Target, a thioredoxin domain-containing protein from the Terrabacteria group: MKIIKISALWCPACLITNKAIDKIKEEQNIEVENLDYDFDEDEVKKYNVGTTLPVLIFMDQDKELFRLIGEKNYEEIMKAVGDVK

Starting nanobody: QVQLVESGGGSVQAGGSLRLSCAASGRTSSLISMAWFRQAPGKERENVAVIIIYSGSTYYAESVKGRFTISRDNAKNTVYLQMNSLKPEDTAVYYCAAPVGLGGSYHSGSFERYWGQGTQVTVSS

A model of the two together, with the target as the first chain:
Amino acid sequence: MKIIKISALWCPACLITNKAIDKIKEEQNIEVENLDYDFDEDEVKKYNVGTTLPVLIFMDQDKELFRLIGEKNYEEIMKAVGDVK
Amino acid sequence: QVQLVESGGGSVQAGGSLRLSCAASGRTSSLISMAWFRQAPGKERENVAVIIIYSGSTYYAESVKGRFTISRDNAKNTVYLQMNSLKPEDTAVYYCAAPVGLGGSYHSGSFERYWGQGTQVTVSS
């Protein structure tokens, strides 16, 4: 399992999610690919990200399983991780 | 409703310098950052620099680090891009952009992004 995190440097909601995902990444030994909404615009386009950040995309190889949109805390992300396992 | 107007573009020899300006008007109290993007003919648009309004923090694409500097004049709602050591590959239309949180709220992470009209920069060898 791999998570694609799409965030922006100007996004306050992204800060809370970033802290939570960094913790879960280490605890669960999960690969997280970070894409910046602005600096990685070409790659971000492929995921059809709307106008709400952050976005966490749960991947199995090259297949999207589901995505979380907007600010997420540790418990919300951990629930989603548990649902994949 | 935010309006962004770029200026300062032009032609310069490789190794030269230019300074771009982006003037913001309208509901400028809603601005949370301002950024410069560029698009060369036949290429995808790319972000080159970002400034966070309230902290003053700046960020750059690797291709321009050490050569470009983004700065802001709070009193004028104006952001600048100082471009030094210009290369032919810097030739592009440069756009100013600014995200605005929806509903005057910072809670959902929802935003709307405003763009200027662009200013042409041409760097000849």

The target site includes Leu9 through Ala13, Tyr37 through Phe39, Glu41, Asp42, and the loop from Gly50 to Leu53. Numbering is sequential along each chain. All structures and binding effects here are computed, not measured. Each mutant is compared with the parent, the best design so far.

## S108K+G109P

Problem: In the binder's CDR3, Ser108 grazes target Thr52 and Leu53, and Gly109 forms a backbone hydrogen bond with Leu53. Could S108K+G109P weaken the interaction?

Solution: Yes, it is predicted to weaken it, leaving the pose uncertain. Proline cannot donate a backbone hydrogen bond, though lysine's bulk may also matter.

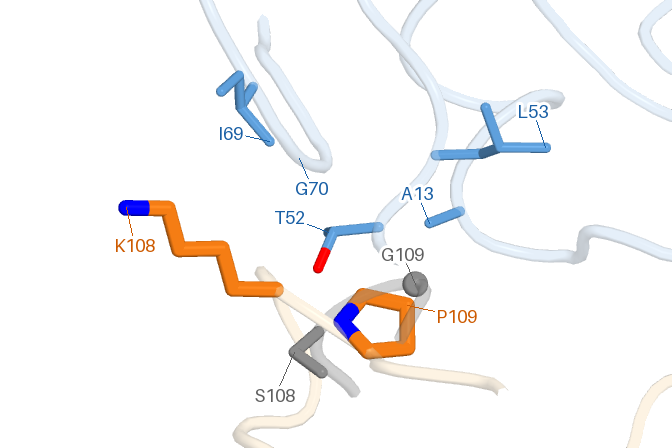
S108K+G109P near target Thr52 and Leu53, with old side chains gray, new ones orange and target residues blue. Each close-up shows one of several predicted models, with close polar atoms joined by dashes; only those that persist from model to model count as bonds in the text.

## R113Y

Problem: CDR3's Arg113 rests against target Tyr37 and forms salt bridges with Asp38 and Glu41. Should R113Y bind better or worse?

Solution: Much worse, by prediction, with no reliable pose. Neutral tyrosine probably leaves this acidic patch short of a positive partner.

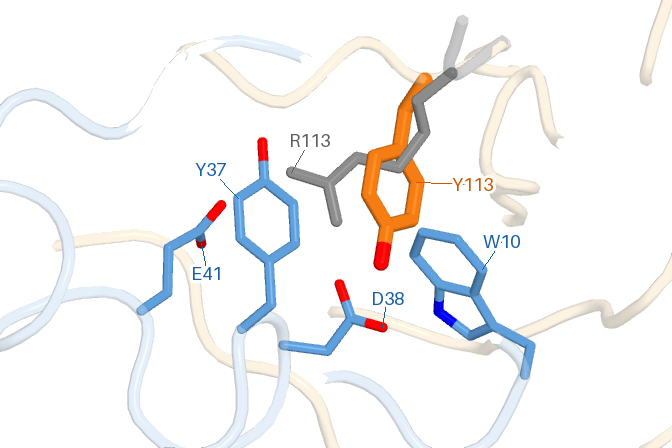
R113Y near target Tyr37, Asp38 and Glu41.

## Y59S+G109S

Problem: CDR2's Tyr59 covers target Leu9 and Phe39, while binder Gly109 bonds to Leu53's backbone. Is binding gained or reduced with Y59S+G109S?

Solution: Reduced, in the prediction, and the placement is doubtful. Losing the ring may uncover hydrophobic surface, or serine at 109 may crowd the backbone pairing.

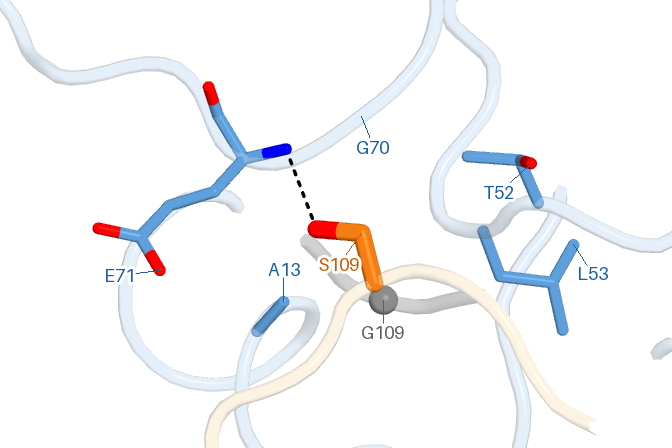
G109S near target Thr52 and Leu53.

## L31D+I52V

Problem: CDR1's Leu31 makes no lasting target contact, while CDR2's Ile52 lies against target Leu9 and Trp10. Is L31D+I52V a gain, loss or wash?

Solution: A large predicted loss, without a dependable pose. Aspartate might disturb CDR1, but the contacts do not establish which edit is responsible.

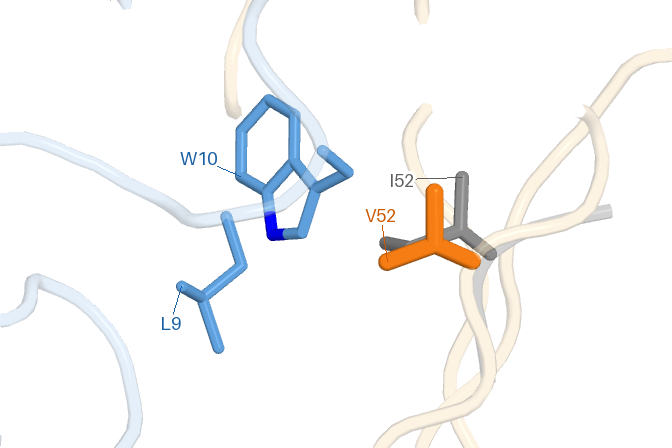
I52V near target Leu9 and Trp10.

## Y59T+P99L

Problem: Binder Tyr59 meets target Leu9 and Phe39, and CDR3's Pro99 meets Trp10. Does Y59T+P99L compromise recognition?

Solution: Yes, predicted recognition suffers and the pose is unclear. Threonine may cover too little, or leucine may crowd Trp10.

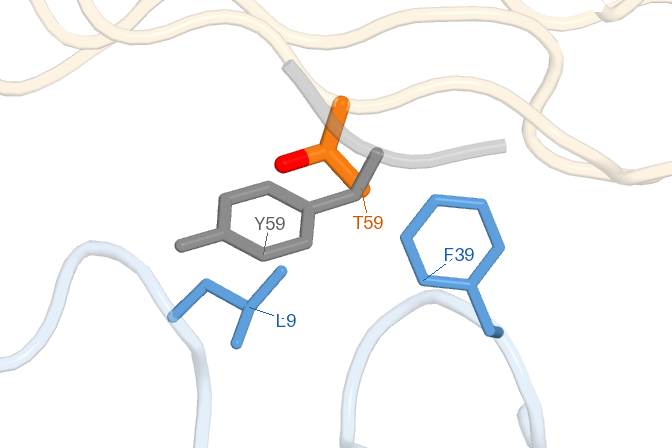
Y59T near target Leu9 and Phe39.

## I32Y+P99A

Problem: CDR1's Ile32 and CDR3's Pro99 both touch target Trp10. Could I32Y+P99A weaken the interaction?

Solution: Unlikely; it is predicted to strengthen it, and this becomes the parent. Both new residues retain Trp10, and Tyr32 also reaches Pro12. Elsewhere, binder Phe111 gains contact with target Thr52, while binder Arg113 loses its Glu41 salt bridge. Broader nonpolar contact may explain the gain, though neither edit is isolated.

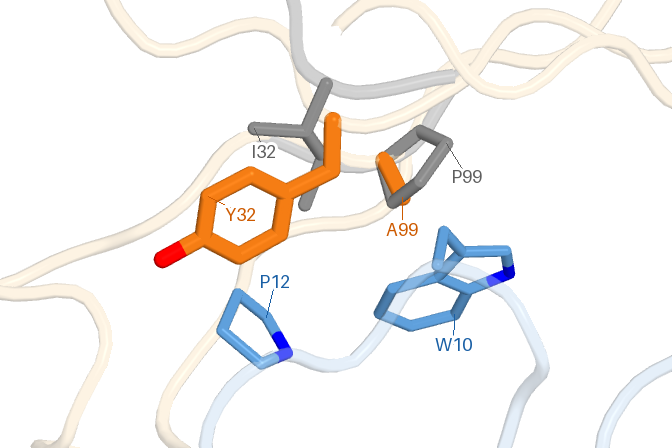
I32Y+P99A near target Trp10 and Pro12.

## S33N+R113L

Problem: CDR1's Ser33 sits against target Trp10, and binder Arg113 still pairs with Asp38. Should S33N+R113L bind better or worse?

Solution: Far worse, as computed, with no trustworthy placement. Leucine cannot form the salt bridge, and asparagine may crowd Trp10.

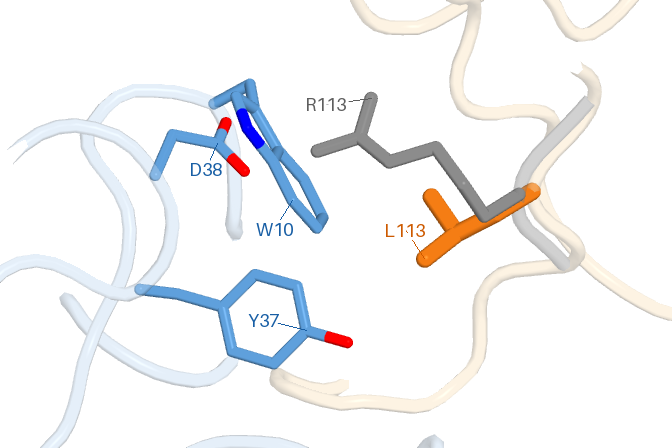
R113L near target Tyr37 and Asp38.

## Y106G

Problem: In the parent, CDR3's Tyr106 leans on target Pro12. Is binding gained or reduced with Y106G?

Solution: Gained, according to the prediction, and the edit is kept. Gly106 only brushes Pro12 and Ala13, so added contact is not the explanation. Glycine may let the loop settle more comfortably.

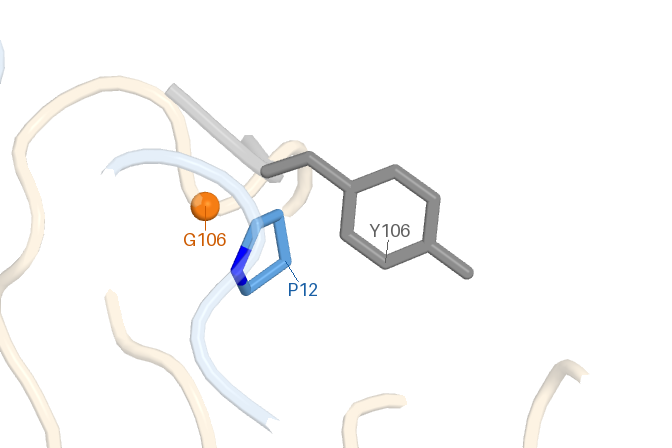
Y106G near target Pro12.

## S33G+I52V

Problem: Binder Ser33 touches target Trp10, and binder Ile52 touches Leu9 and Trp10. Is S33G+I52V a gain, loss or wash?

Solution: A predicted gain, and both edits carry forward. Gly33 just skims Trp10, while Val52 keeps both contacts. Smaller residues may give the tryptophan room. Valine's acceptance here suggests that L31D caused the earlier loss, although the parent has since changed.

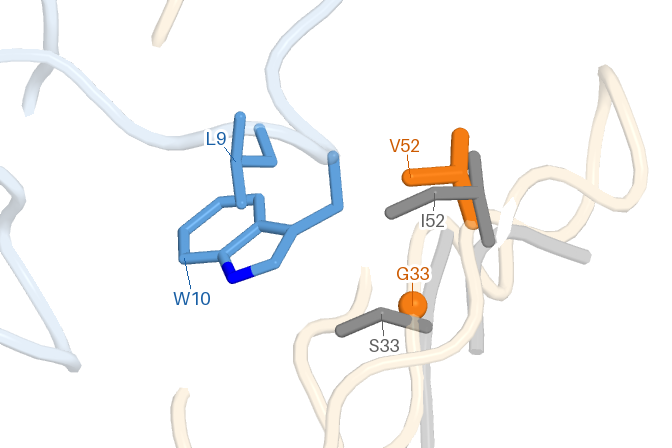
S33G+I52V near target Leu9 and Trp10.

## Y32H+F111T

Problem: Binder Tyr32 covers target Trp10 and Pro12. CDR3's Phe111 nestles among target Trp10, Tyr37, Thr51, Thr52 and Leu53, with a backbone hydrogen bond to Thr51. Does Y32H+F111T compromise recognition?

Solution: Yes, severely in the prediction, and no convincing pose emerges. Threonine probably cannot fill the phenylalanine's space, though histidine may contribute.

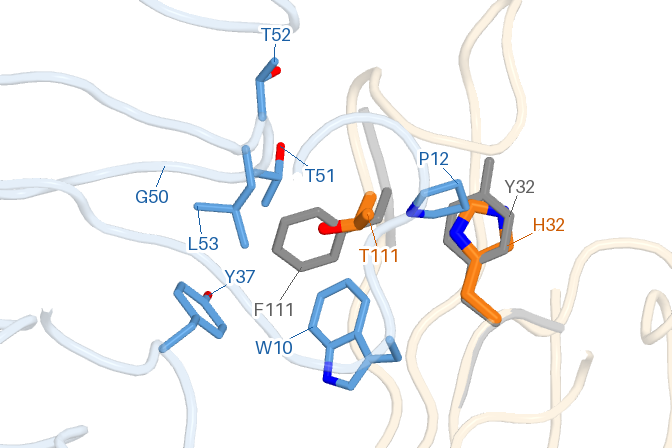
Y32H+F111T near target Trp10, Pro12, Tyr37 and Leu53.

## G33T

Problem: Binder Gly33 lies at the edge of target Trp10. Could G33T weaken the interaction?

Solution: Yes, it is expected to weaken it greatly, leaving the pose unresolved. A branched side chain probably intrudes on Trp10's space, which glycine leaves open and serine could share.

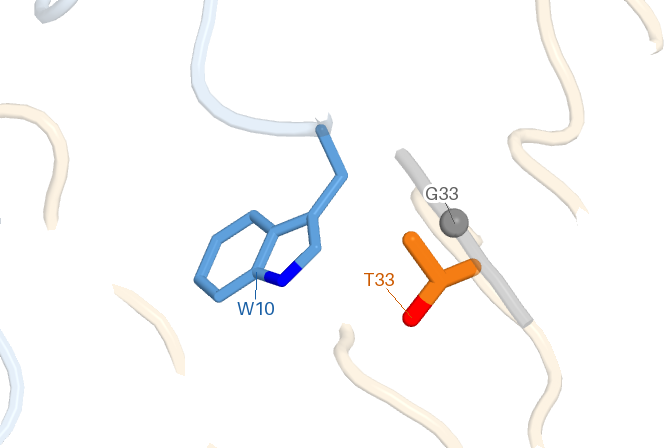
G33T near target Trp10.

## Y59R+S110R

Problem: Binder Tyr59 contacts target Leu9 and Phe39, and CDR3's Ser110 hydrogen-bonds to Thr52. Should Y59R+S110R bind better or worse?

Solution: Neither; predicted binding is about the same, so the parent stays. Arg59 loses Leu9 but keeps Phe39 and forms a salt bridge with target Asp36. Arg110 rests on Thr52 without the hydrogen bond. Gains and losses may cancel.

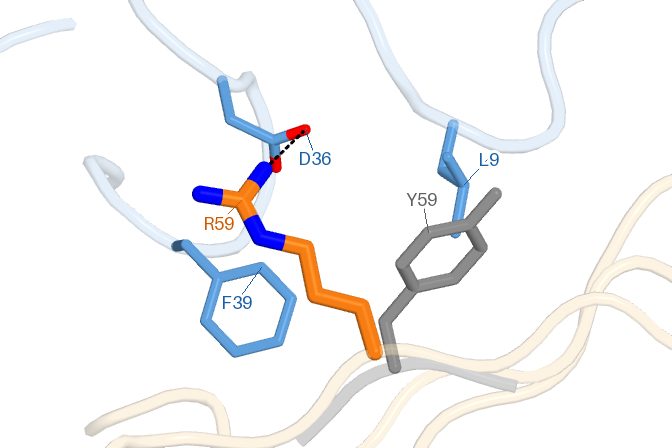
Y59R near target Leu9, Asp36 and Phe39.

## Y54E+S110D

Problem: CDR2's Tyr54 lightly touches target Leu9 through Pro12 and Leu15, while binder Ser110 bonds to Thr52. Is binding gained or reduced with Y54E+S110D?

Solution: Sharply reduced, by prediction, with the placement in doubt. Either new negative charge could be costly against these uncharged surfaces.

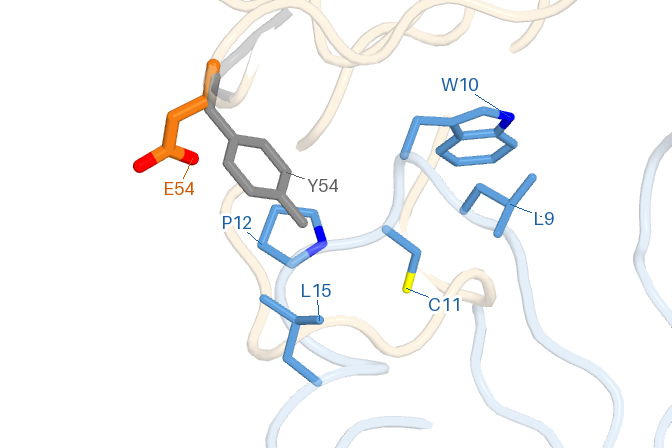
Y54E near target Trp10, Pro12 and Leu15.

## Y32W+Y59W

Problem: Binder Tyr32 meets target Trp10 and Pro12, and binder Tyr59 meets Leu9 and Phe39. Is Y32W+Y59W a gain, loss or wash?

Solution: A predicted wash, so neither edit is kept. The tryptophans retain the same partners, and binder Tyr54 settles against Pro12. Tyrosine apparently covers these patches well enough.

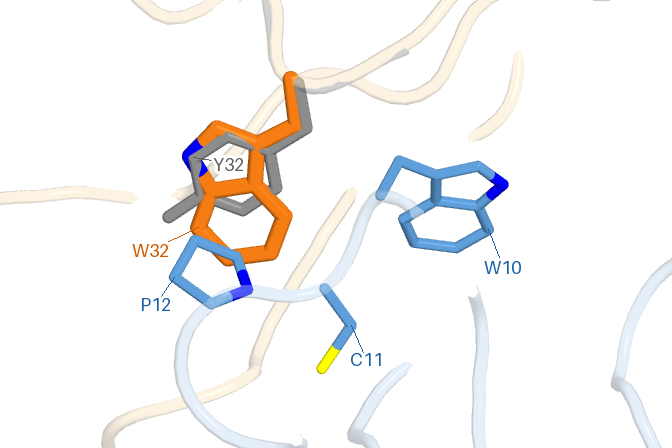
Y32W near target Trp10 and Pro12.

## Y54I

Problem: Binder Tyr54 makes only glancing contact around target Trp10, Pro12 and Leu15. Does Y54I compromise recognition?

Solution: No, predicted recognition is essentially unaffected, and the parent stays. Ile54 makes no persistent target contact, suggesting that the ring contributes little.

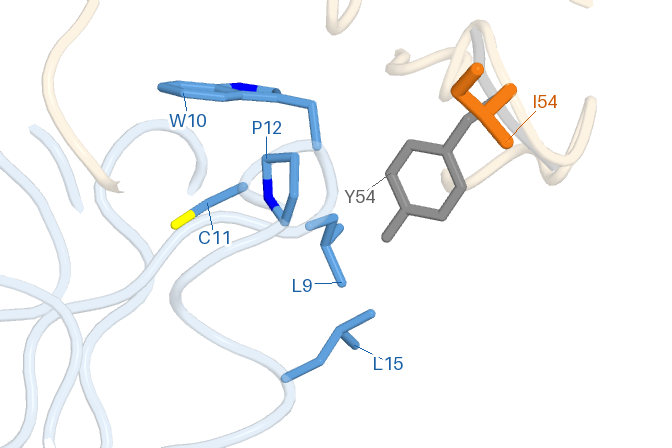
Y54I near target Trp10, Pro12 and Leu15.

## F111S

Problem: Binder Phe111 sits between target Trp10, Tyr37 and the Thr51 to Leu53 loop. Could F111S weaken the interaction?

Solution: Yes, the predicted weakening is large, and the pose becomes unreliable. Serine could still offer the backbone hydrogen bond, so the missing ring is the likely cause.

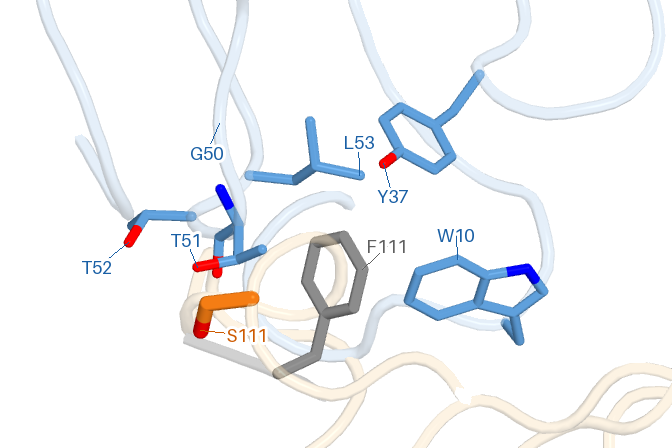
F111S near target Trp10, Tyr37, Thr51 and Leu53.

## S110T

Problem: Binder Ser110 hydrogen-bonds to target Thr52. Should S110T bind better or worse?

Solution: Neither; computed binding is similar, and the edit is not kept. Threonine also has a hydroxyl and preserves the bond, while binder Phe111 loses its Thr52 contact. The added methyl seems to offer no net benefit.

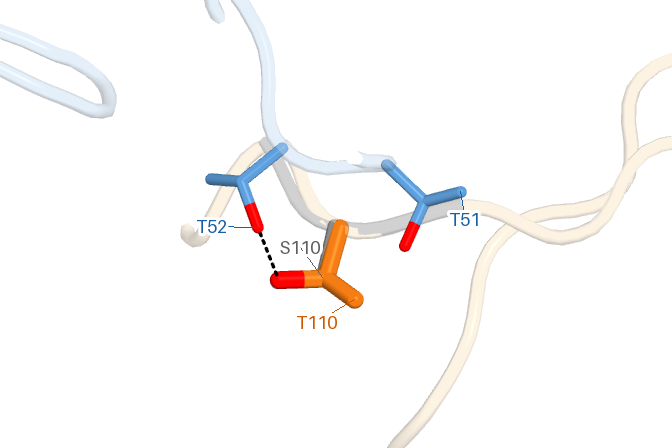
S110T near target Thr51 and Thr52.

## S108I

Problem: Binder Ser108 grazes target Thr52, Gly70 and Glu71. Is binding gained or reduced with S108I?

Solution: Greatly reduced, in the prediction, with no secure pose. As may be true of lysine, isoleucine could be too bulky beside the backbone pairing.

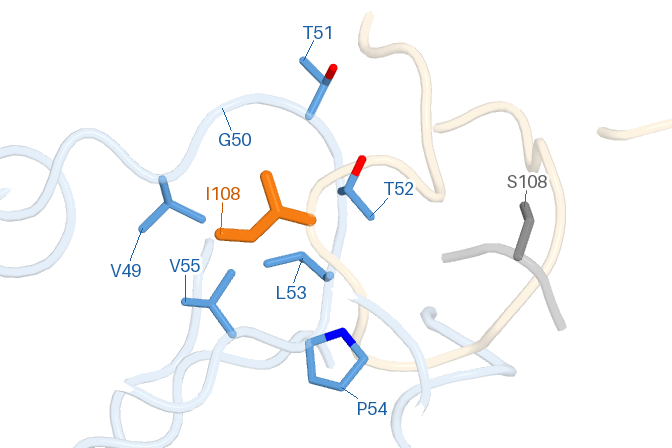
S108I near target Thr51, Thr52 and Leu53.

## The best design

The best design carries I32Y+S33G+I52V+P99A+Y106G. It is predicted to bind far better than the starting nanobody, and its modelled interface is confident.

Final sequence: QVQLVESGGGSVQAGGSLRLSCAASGRTSSLYGMAWFRQAPGKERENVAVIVIYSGSTYYAESVKGRFTISRDNAKNTVYLQMNSLKPEDTAVYYCAAAVGLGGSGHSGSFERYWGQGTQVTVSS

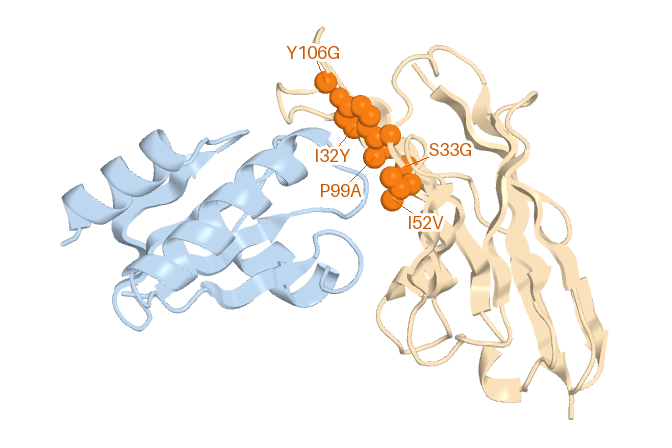
The final complex, with the target pale blue, the binder pale orange and changed side chains as orange spheres.

## What this target wants

The predictions favor a close but uncrowded fit around target Trp10. On the binder, that means the ring of Phe111, tyrosine or tryptophan at 32 reaching toward target Pro12, and compact Gly33, Val52 and Ala99. Apart from Phe111, these choices arose in paired edits, so their separate benefits are uncertain. Glycine is also favored over tyrosine at 106.

Along the target's loop, binder Gly109 and Phe111 make backbone hydrogen bonds with Leu53 and Thr51, and serine or threonine at 110 bonds to Thr52. Binder His107 adds a hydrogen bond to target Glu71.

The acidic patch suits positive charge, with binder Arg113 pairing with target Asp38 and framework Arg45 with Glu41. Framework Phe37, Asn47 and CDR2's Val50, none of them varied, line target Asp38 or Phe39. A large side chain at binder 59 covers Phe39 too.

The predictions argue against shrinking Phe111, removing Arg113's charge, or adding branched bulk at 33 or 108. Replacing Gly109, shrinking Tyr59 and placing acids at 31, 54 or 110 also look risky, though each appears only alongside another edit.